# A helical minibinder against a SnoaL-like domain-containing protein

The surface that the minibinder covered on its target, a SnoaL-like domain-containing protein, had two parts. One was a helix near the C-terminus, which presented a lysine followed by a stretch of alanine, methionine and phenylalanine side chains. The other was a neighbouring loop, carrying a lysine and a tyrosine, together with the start of the helix after it. All structures and binding effects described here were computed, and none was measured.

Target sequence: MQQFRQAVEANDHDAMAATLAEDVVFSSPVAFKPYRGKELTAAILRAVTRVFEDLRYVKTVEDIGGRDHVLFFETRIDDVTVHGCDILHLNSDGLIDNFTVMVRPLSAAQALSKAMATEFAAEMGSMASEEKQDKQ

Starting design, 92 residues: GKEEIEQLREFLLDLMKAAFFSFQAIRFNLSKKSKKEGVDEEKVKEGKEELKKEKKAFVSDMSPAVELFKKNYGEDDKIVKAIERVLENILQ

The binder's first helix spanned both parts, with E4, Q7, E10 and D14 near the loop region, L8, F11, L12 and L15 around target F120, and A19, S22 and F23 beside target K114. Its second helix lay along the C-terminal target helix. Each round mutated the best design so far, and mutations were carried forward only when they scored above it.

## The surroundings of target K114 and F120

In round 1, F23T was predicted to impair binding severely. Binder F23 had rested against target K114, and with threonine there the complex could not be modelled reliably. A small polar side chain probably could not replace the ring as a cover for the lysine's aliphatic stem.

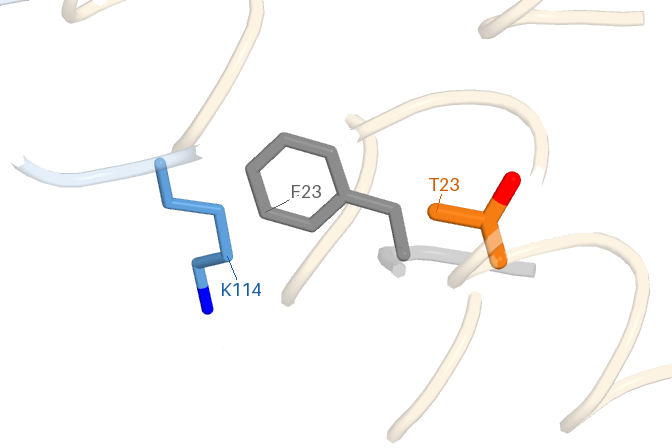
F23T beside target K114, with the old side chain in gray, the new one in orange and the target in blue. Throughout, dashed lines are the polar contacts of just the one model drawn; a bond that most other predictions lack is treated as absent in the text.

Round 2 introduced E54I, which scored far below the starting design. The glutamate, on the binder's second helix, had formed a salt bridge with target K114, whereas isoleucine made no lasting contact. This suggested that the lysine needed an acidic partner.

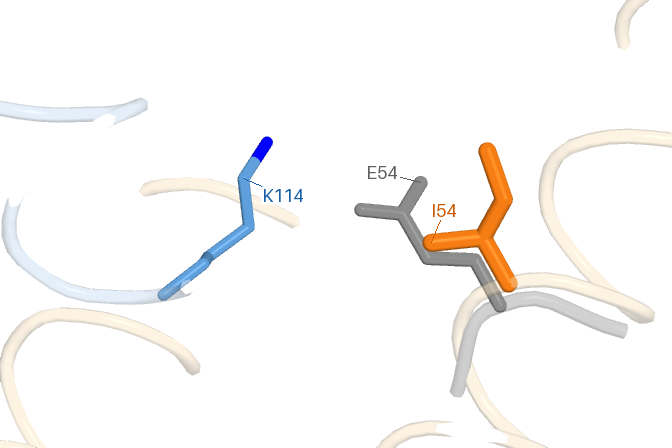
E54I, shown with target K114.

The L15A variant of round 3 was expected to be a much weaker binder. L15 had nestled against target M116, A117 and F120, and the variant had no dependable placement. Alanine presumably left a cavity in the middle of this hydrophobic patch.

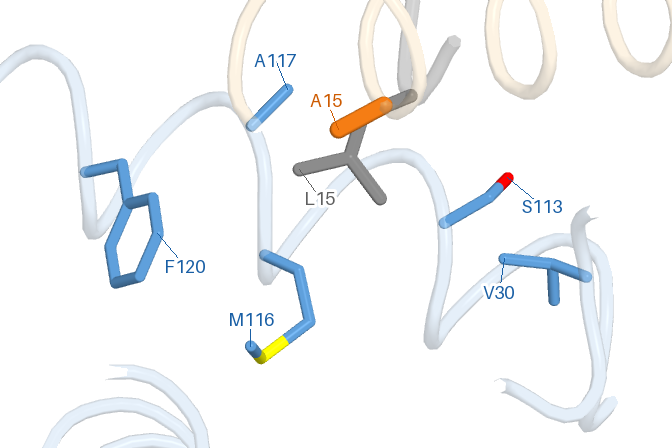
L15A among target V30, S113, M116, A117 and F120.

Round 4 combined L12F/L15E/I26L/E54I and scored far below the starting design, with no reliable binding mode. The set enlarged a side chain already against target A117, F120, A121 and M124, put a charge in the nonpolar site of L15, and removed the salt bridge to K114, which binder I26 had only grazed. E54I had been damaging alone, but the shares of the others could not be separated.

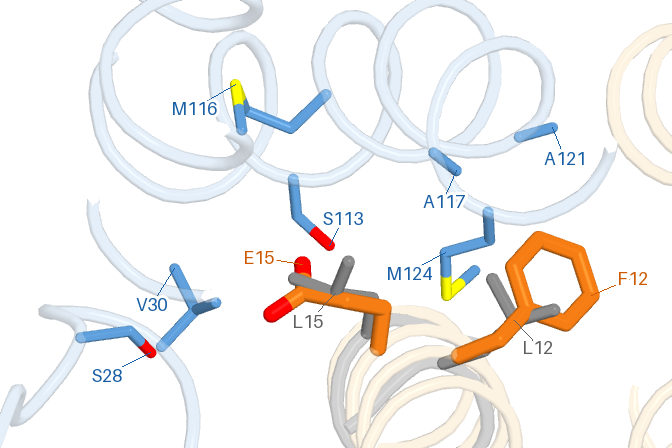
L15E and L12F with target residues including M116, A117, A121 and M124.

## The ends and centre of the interface

In round 5, E4L was predicted to leave binding about unchanged and was not kept. Binder E4 had touched target G37, E39 and L40 and hydrogen-bonded to the E39 backbone. Leucine retained contact with E39 and L40, so nonpolar packing may have offset the lost bond.

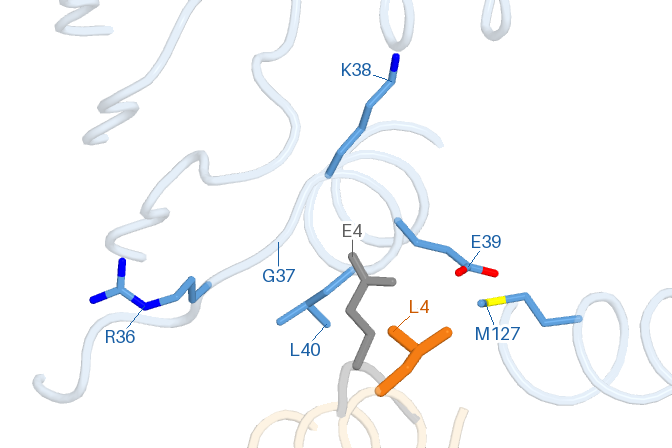
E4L near target G37, E39, L40 and M127.

L15P, in round 6, was predicted to impair binding greatly. The leucine's contacts with target M116, A117 and F120 gave way to an uncertain complex. Proline offers less nonpolar reach and lacks the amide hydrogen that a helix needs, so it probably disturbed both the packing and the binder's backbone.

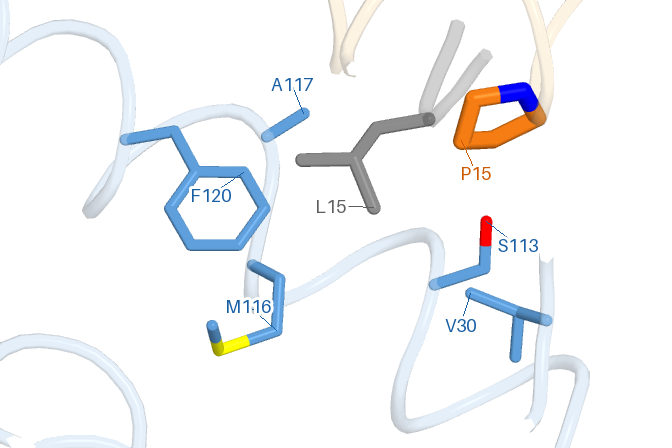
L15P with target V30, S113, M116, A117 and F120.

Round 7 introduced I26D, which was predicted to improve binding and gave the new best design so far. Where isoleucine had scarcely reached target K114, aspartate formed a salt bridge. The lysine now had binder D26 as well as E54 as an acidic partner, a likely source of the gain.

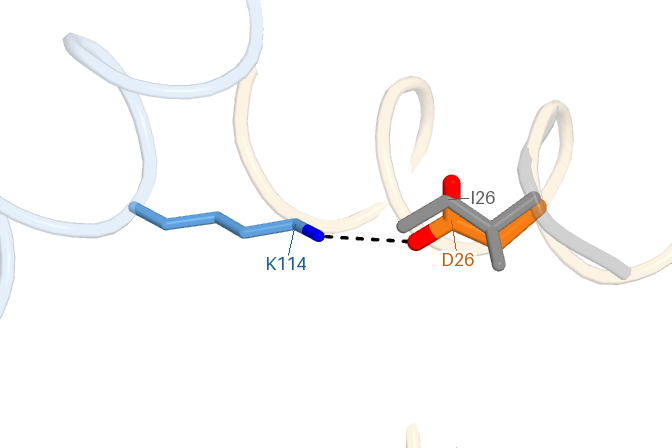
I26D, shown with target K114.

In round 8, L15F scored below the I26D design. Phenylalanine kept target M116 and A117 and reached S28, V30 and S113, but lost F120. Binder E4 and I5 gained peripheral contacts, while F11 lost target S28, L12 lost F120 and E10 lost its backbone hydrogen bond to Y35. The ring seemed to suit the site's chemistry but to displace its neighbours.

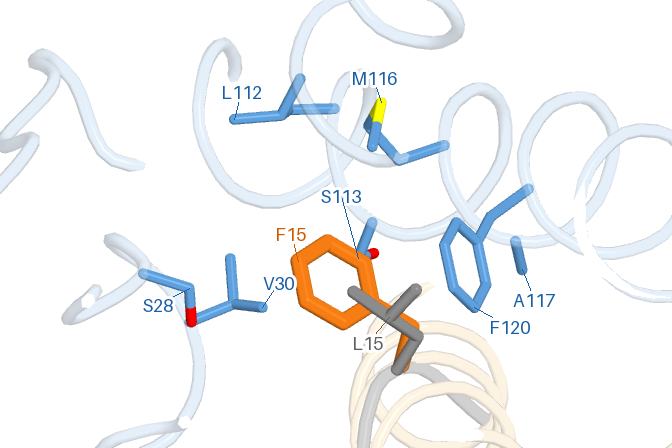
L15F among target residues including S28, V30, M116 and F120.

The E54A variant of round 9 was expected to bind about as well as the best design so far, and E54 was retained. Alanine gave up the salt bridge to target K114, as isoleucine had in round 2. Binder D26 may now have compensated, although the two rounds differed in the substituted residue as well as the background.

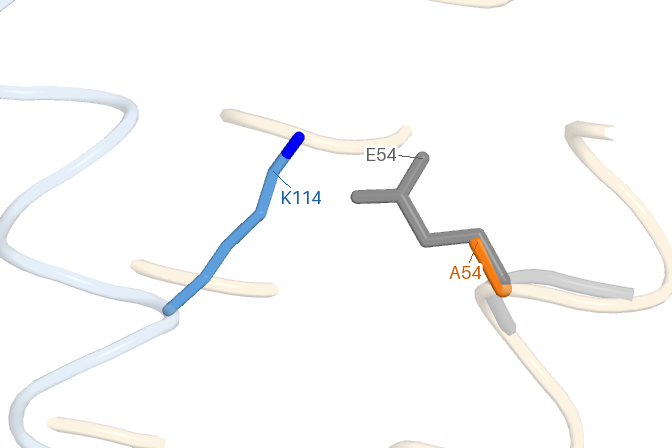
E54A, shown with target K114.

Round 10 tested I5L, which scored level with the best design so far and was set aside. Binder I5 had only brushed target E131, and leucine made no persistent contact, consistent with a peripheral position. A backbone hydrogen bond appeared between binder F11 and target Y35 without evident benefit.

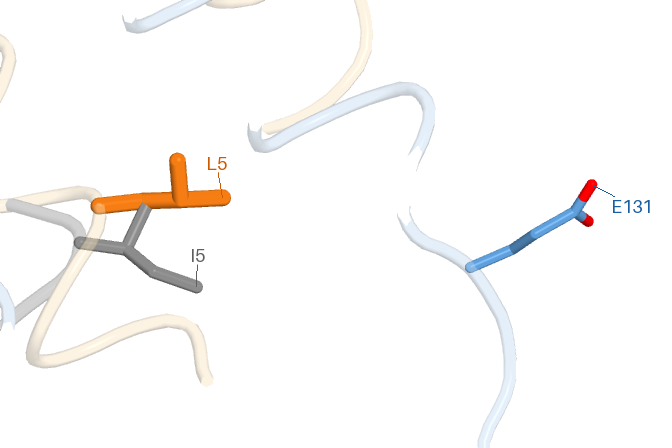
I5L near target E131.

With A19L in round 11, the design was expected to be a far weaker binder. Alanine had sat against target K114, and the leucine variant could not be placed with confidence. There was probably too little room between the helices for a larger side chain.

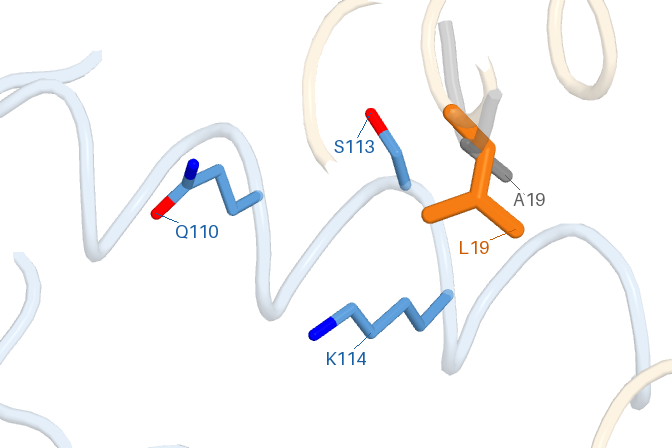
A19L beside target Q110, S113 and K114.

Round 12 applied E4L to the design carrying D26, where it was predicted to improve binding and was kept. In this background, binder E4 lay close to the like charge of target E39 and lacked its earlier hydrogen bond. Leucine packed against E39 and L40, plausibly relieving repulsion with no bond to sacrifice, which could explain the difference from round 5.

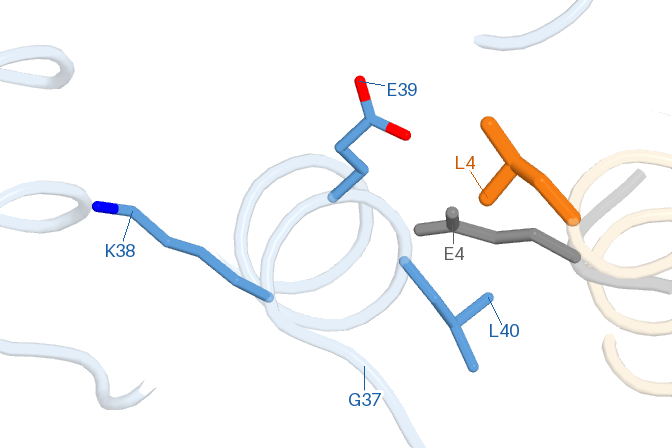
E4L with target G37, K38, E39 and L40.

## The face of the C-terminal target helix

In round 13, R9E/E54R/F58I/L68A scored far below the E4L/I26D design. Binder position 9 stayed marginal to target M124, but the mutated positions of the second helix lost their hold: E54 on K114, F58 on K114 and A117, and L68 on A128. Smaller hydrophobic side chains and a positive charge near the lysine may together have loosened that helix, though no single cause was isolated.

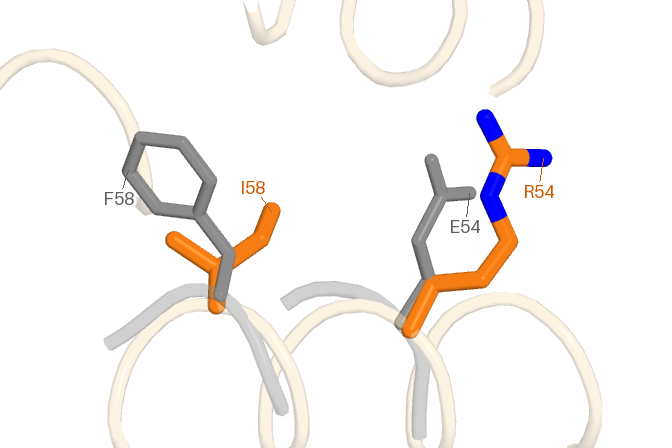
F58I and E54R, with the old binder laid onto the new pose and no target residue close enough to be drawn.

Round 14 brought L4Y/L8M/F11W/A19M, predicted to impair binding severely. Binder positions 8 and 11 kept their partners, Y4 added target M127 and M19 added S113. Nearby, binder S22 exchanged its contacts with target S113 and K114 for hydrogen bonds to Q110. These contacts did not explain so large a loss, although crowding at position 19 would agree with round 11.

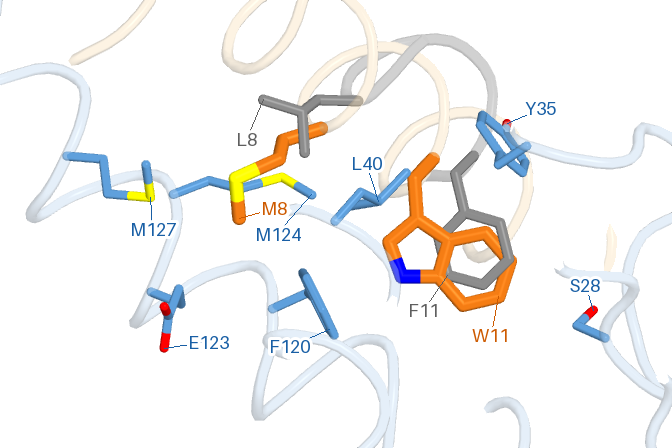
F11W and L8M with target residues including Y35, L40, F120 and M124.

In round 15, L68W made no appreciable difference to predicted binding and was not kept. Tryptophan lay on target A128 just as leucine had, and binder K71 was no longer close to the like charge of target K132. This edge appeared to accept bulk without rewarding it.

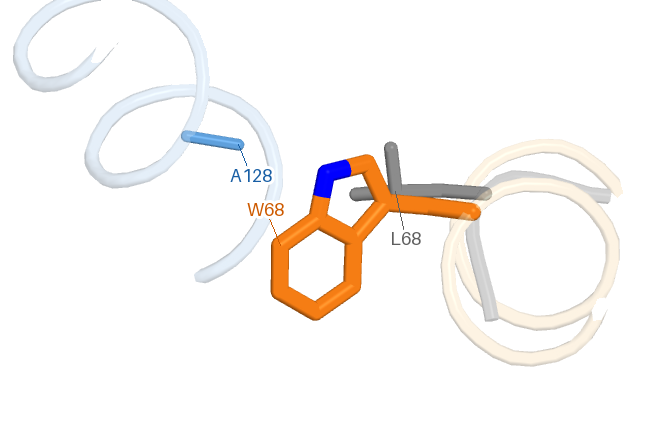
L68W beside target A128.

The L12V variant of round 16 was expected to be a much weaker binder. Valine still touched target F120 and M124 but no longer reached A117 or A121, and binder E10 lost its packing on Y35. The shorter, β-branched side chain probably could not span the gap to the target's alanines.

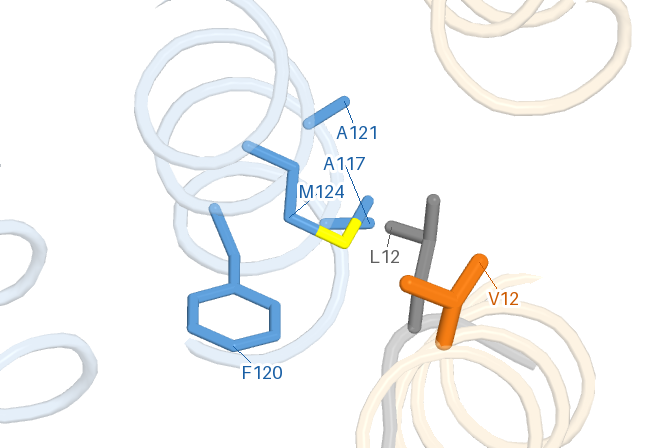
L12V with target A117, F120, A121 and M124.

## The loop around target Y35

Round 17 combined E10D/L12Q/D14E/L68W, which scored above the best design so far and was carried forward. Binder D10 preserved the salt bridge to target K33 and the contacts with Y35. Q12 kept F120, A121 and M124 and hydrogen-bonded to the A117 backbone, a reach that valine had lacked. The longer E14 retained A31 and Y35 and added hydrogen bonds to the backbone of F32 and K33, while W68 settled on M124, which binder L8 no longer touched. The new hydrogen bonds were a plausible explanation, but only L68W had been tried alone, without effect, so the gain belonged to the set.

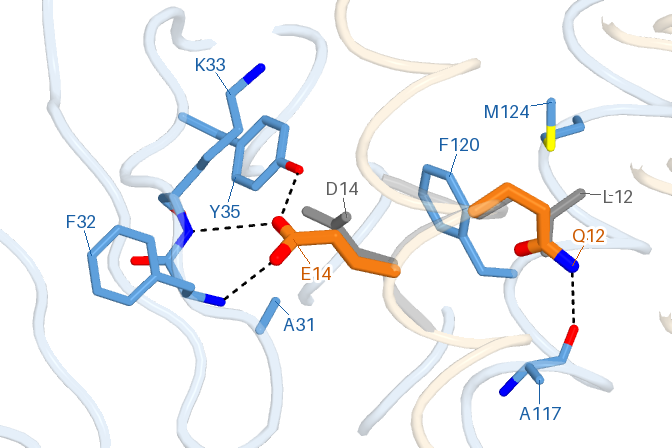
L12Q and D14E with target residues including F32, K33, Y35, A117 and F120.

In round 18, Q7H/D10N/F23Y/P64L was predicted to impair binding greatly, and no trustworthy complex emerged. Binder Q7 had hydrogen-bonded to the backbone of target R36, D10 had paired with K33, F23 had covered K114, and P64 had only skimmed A121, A122 and G125. Loss of the charge at position 10 or altered geometry at 7 and 23 could have contributed, but their effects were not separable.

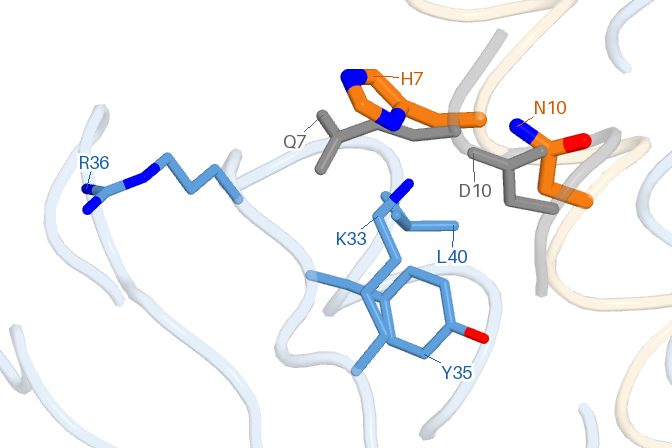
Q7H and D10N with target K33, Y35, R36 and L40.

## The interface as a whole

The best design overall came from round 17 and carried E4L/E10D/L12Q/D14E/I26D/L68W. It scored far above the starting design, and its interface was predicted with confidence.

Final design: GKELIEQLRDFQLELMKAAFFSFQADRFNLSKKSKKEGVDEEKVKEGKEELKKEKKAFVSDMSPAVEWFKKNYGEDDKIVKAIERVLENILQ

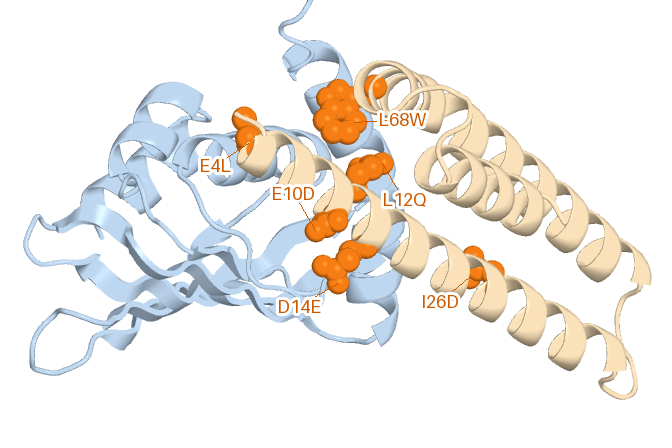
The final complex, with the target in pale blue, the binder in pale orange and the side chains that differ from the start as orange spheres.

The predictions favored a hydrophobic centre in which binder L8, F11 and L15 surrounded target F120, supported by F58, M62, A65 and F69 along the target helix. Leucine was preferred at position 15 to alanine, proline or phenylalanine. Position 12 appeared to need length, supplied by leucine or, alongside its companion mutations, glutamine. Around target K114, the favored arrangement was a small residue at binder position 19, phenylalanine at 23 and an acid at 26, with a second acid at 54 that could give way to alanine once D26 was present.

At the target loop, the best-scoring binder offered Q7 and E14 to the backbone, an acid at 10 to K33, and a neutral leucine at 4 beside E39 and L40. Binder positions 5 and 68 tolerated the hydrophobic replacements tried singly. The predictions argued against shortening the side chains at 12, 15 or 23, adding bulk at 19, placing proline in the middle of the first helix, or leaving target K114 without an acidic partner.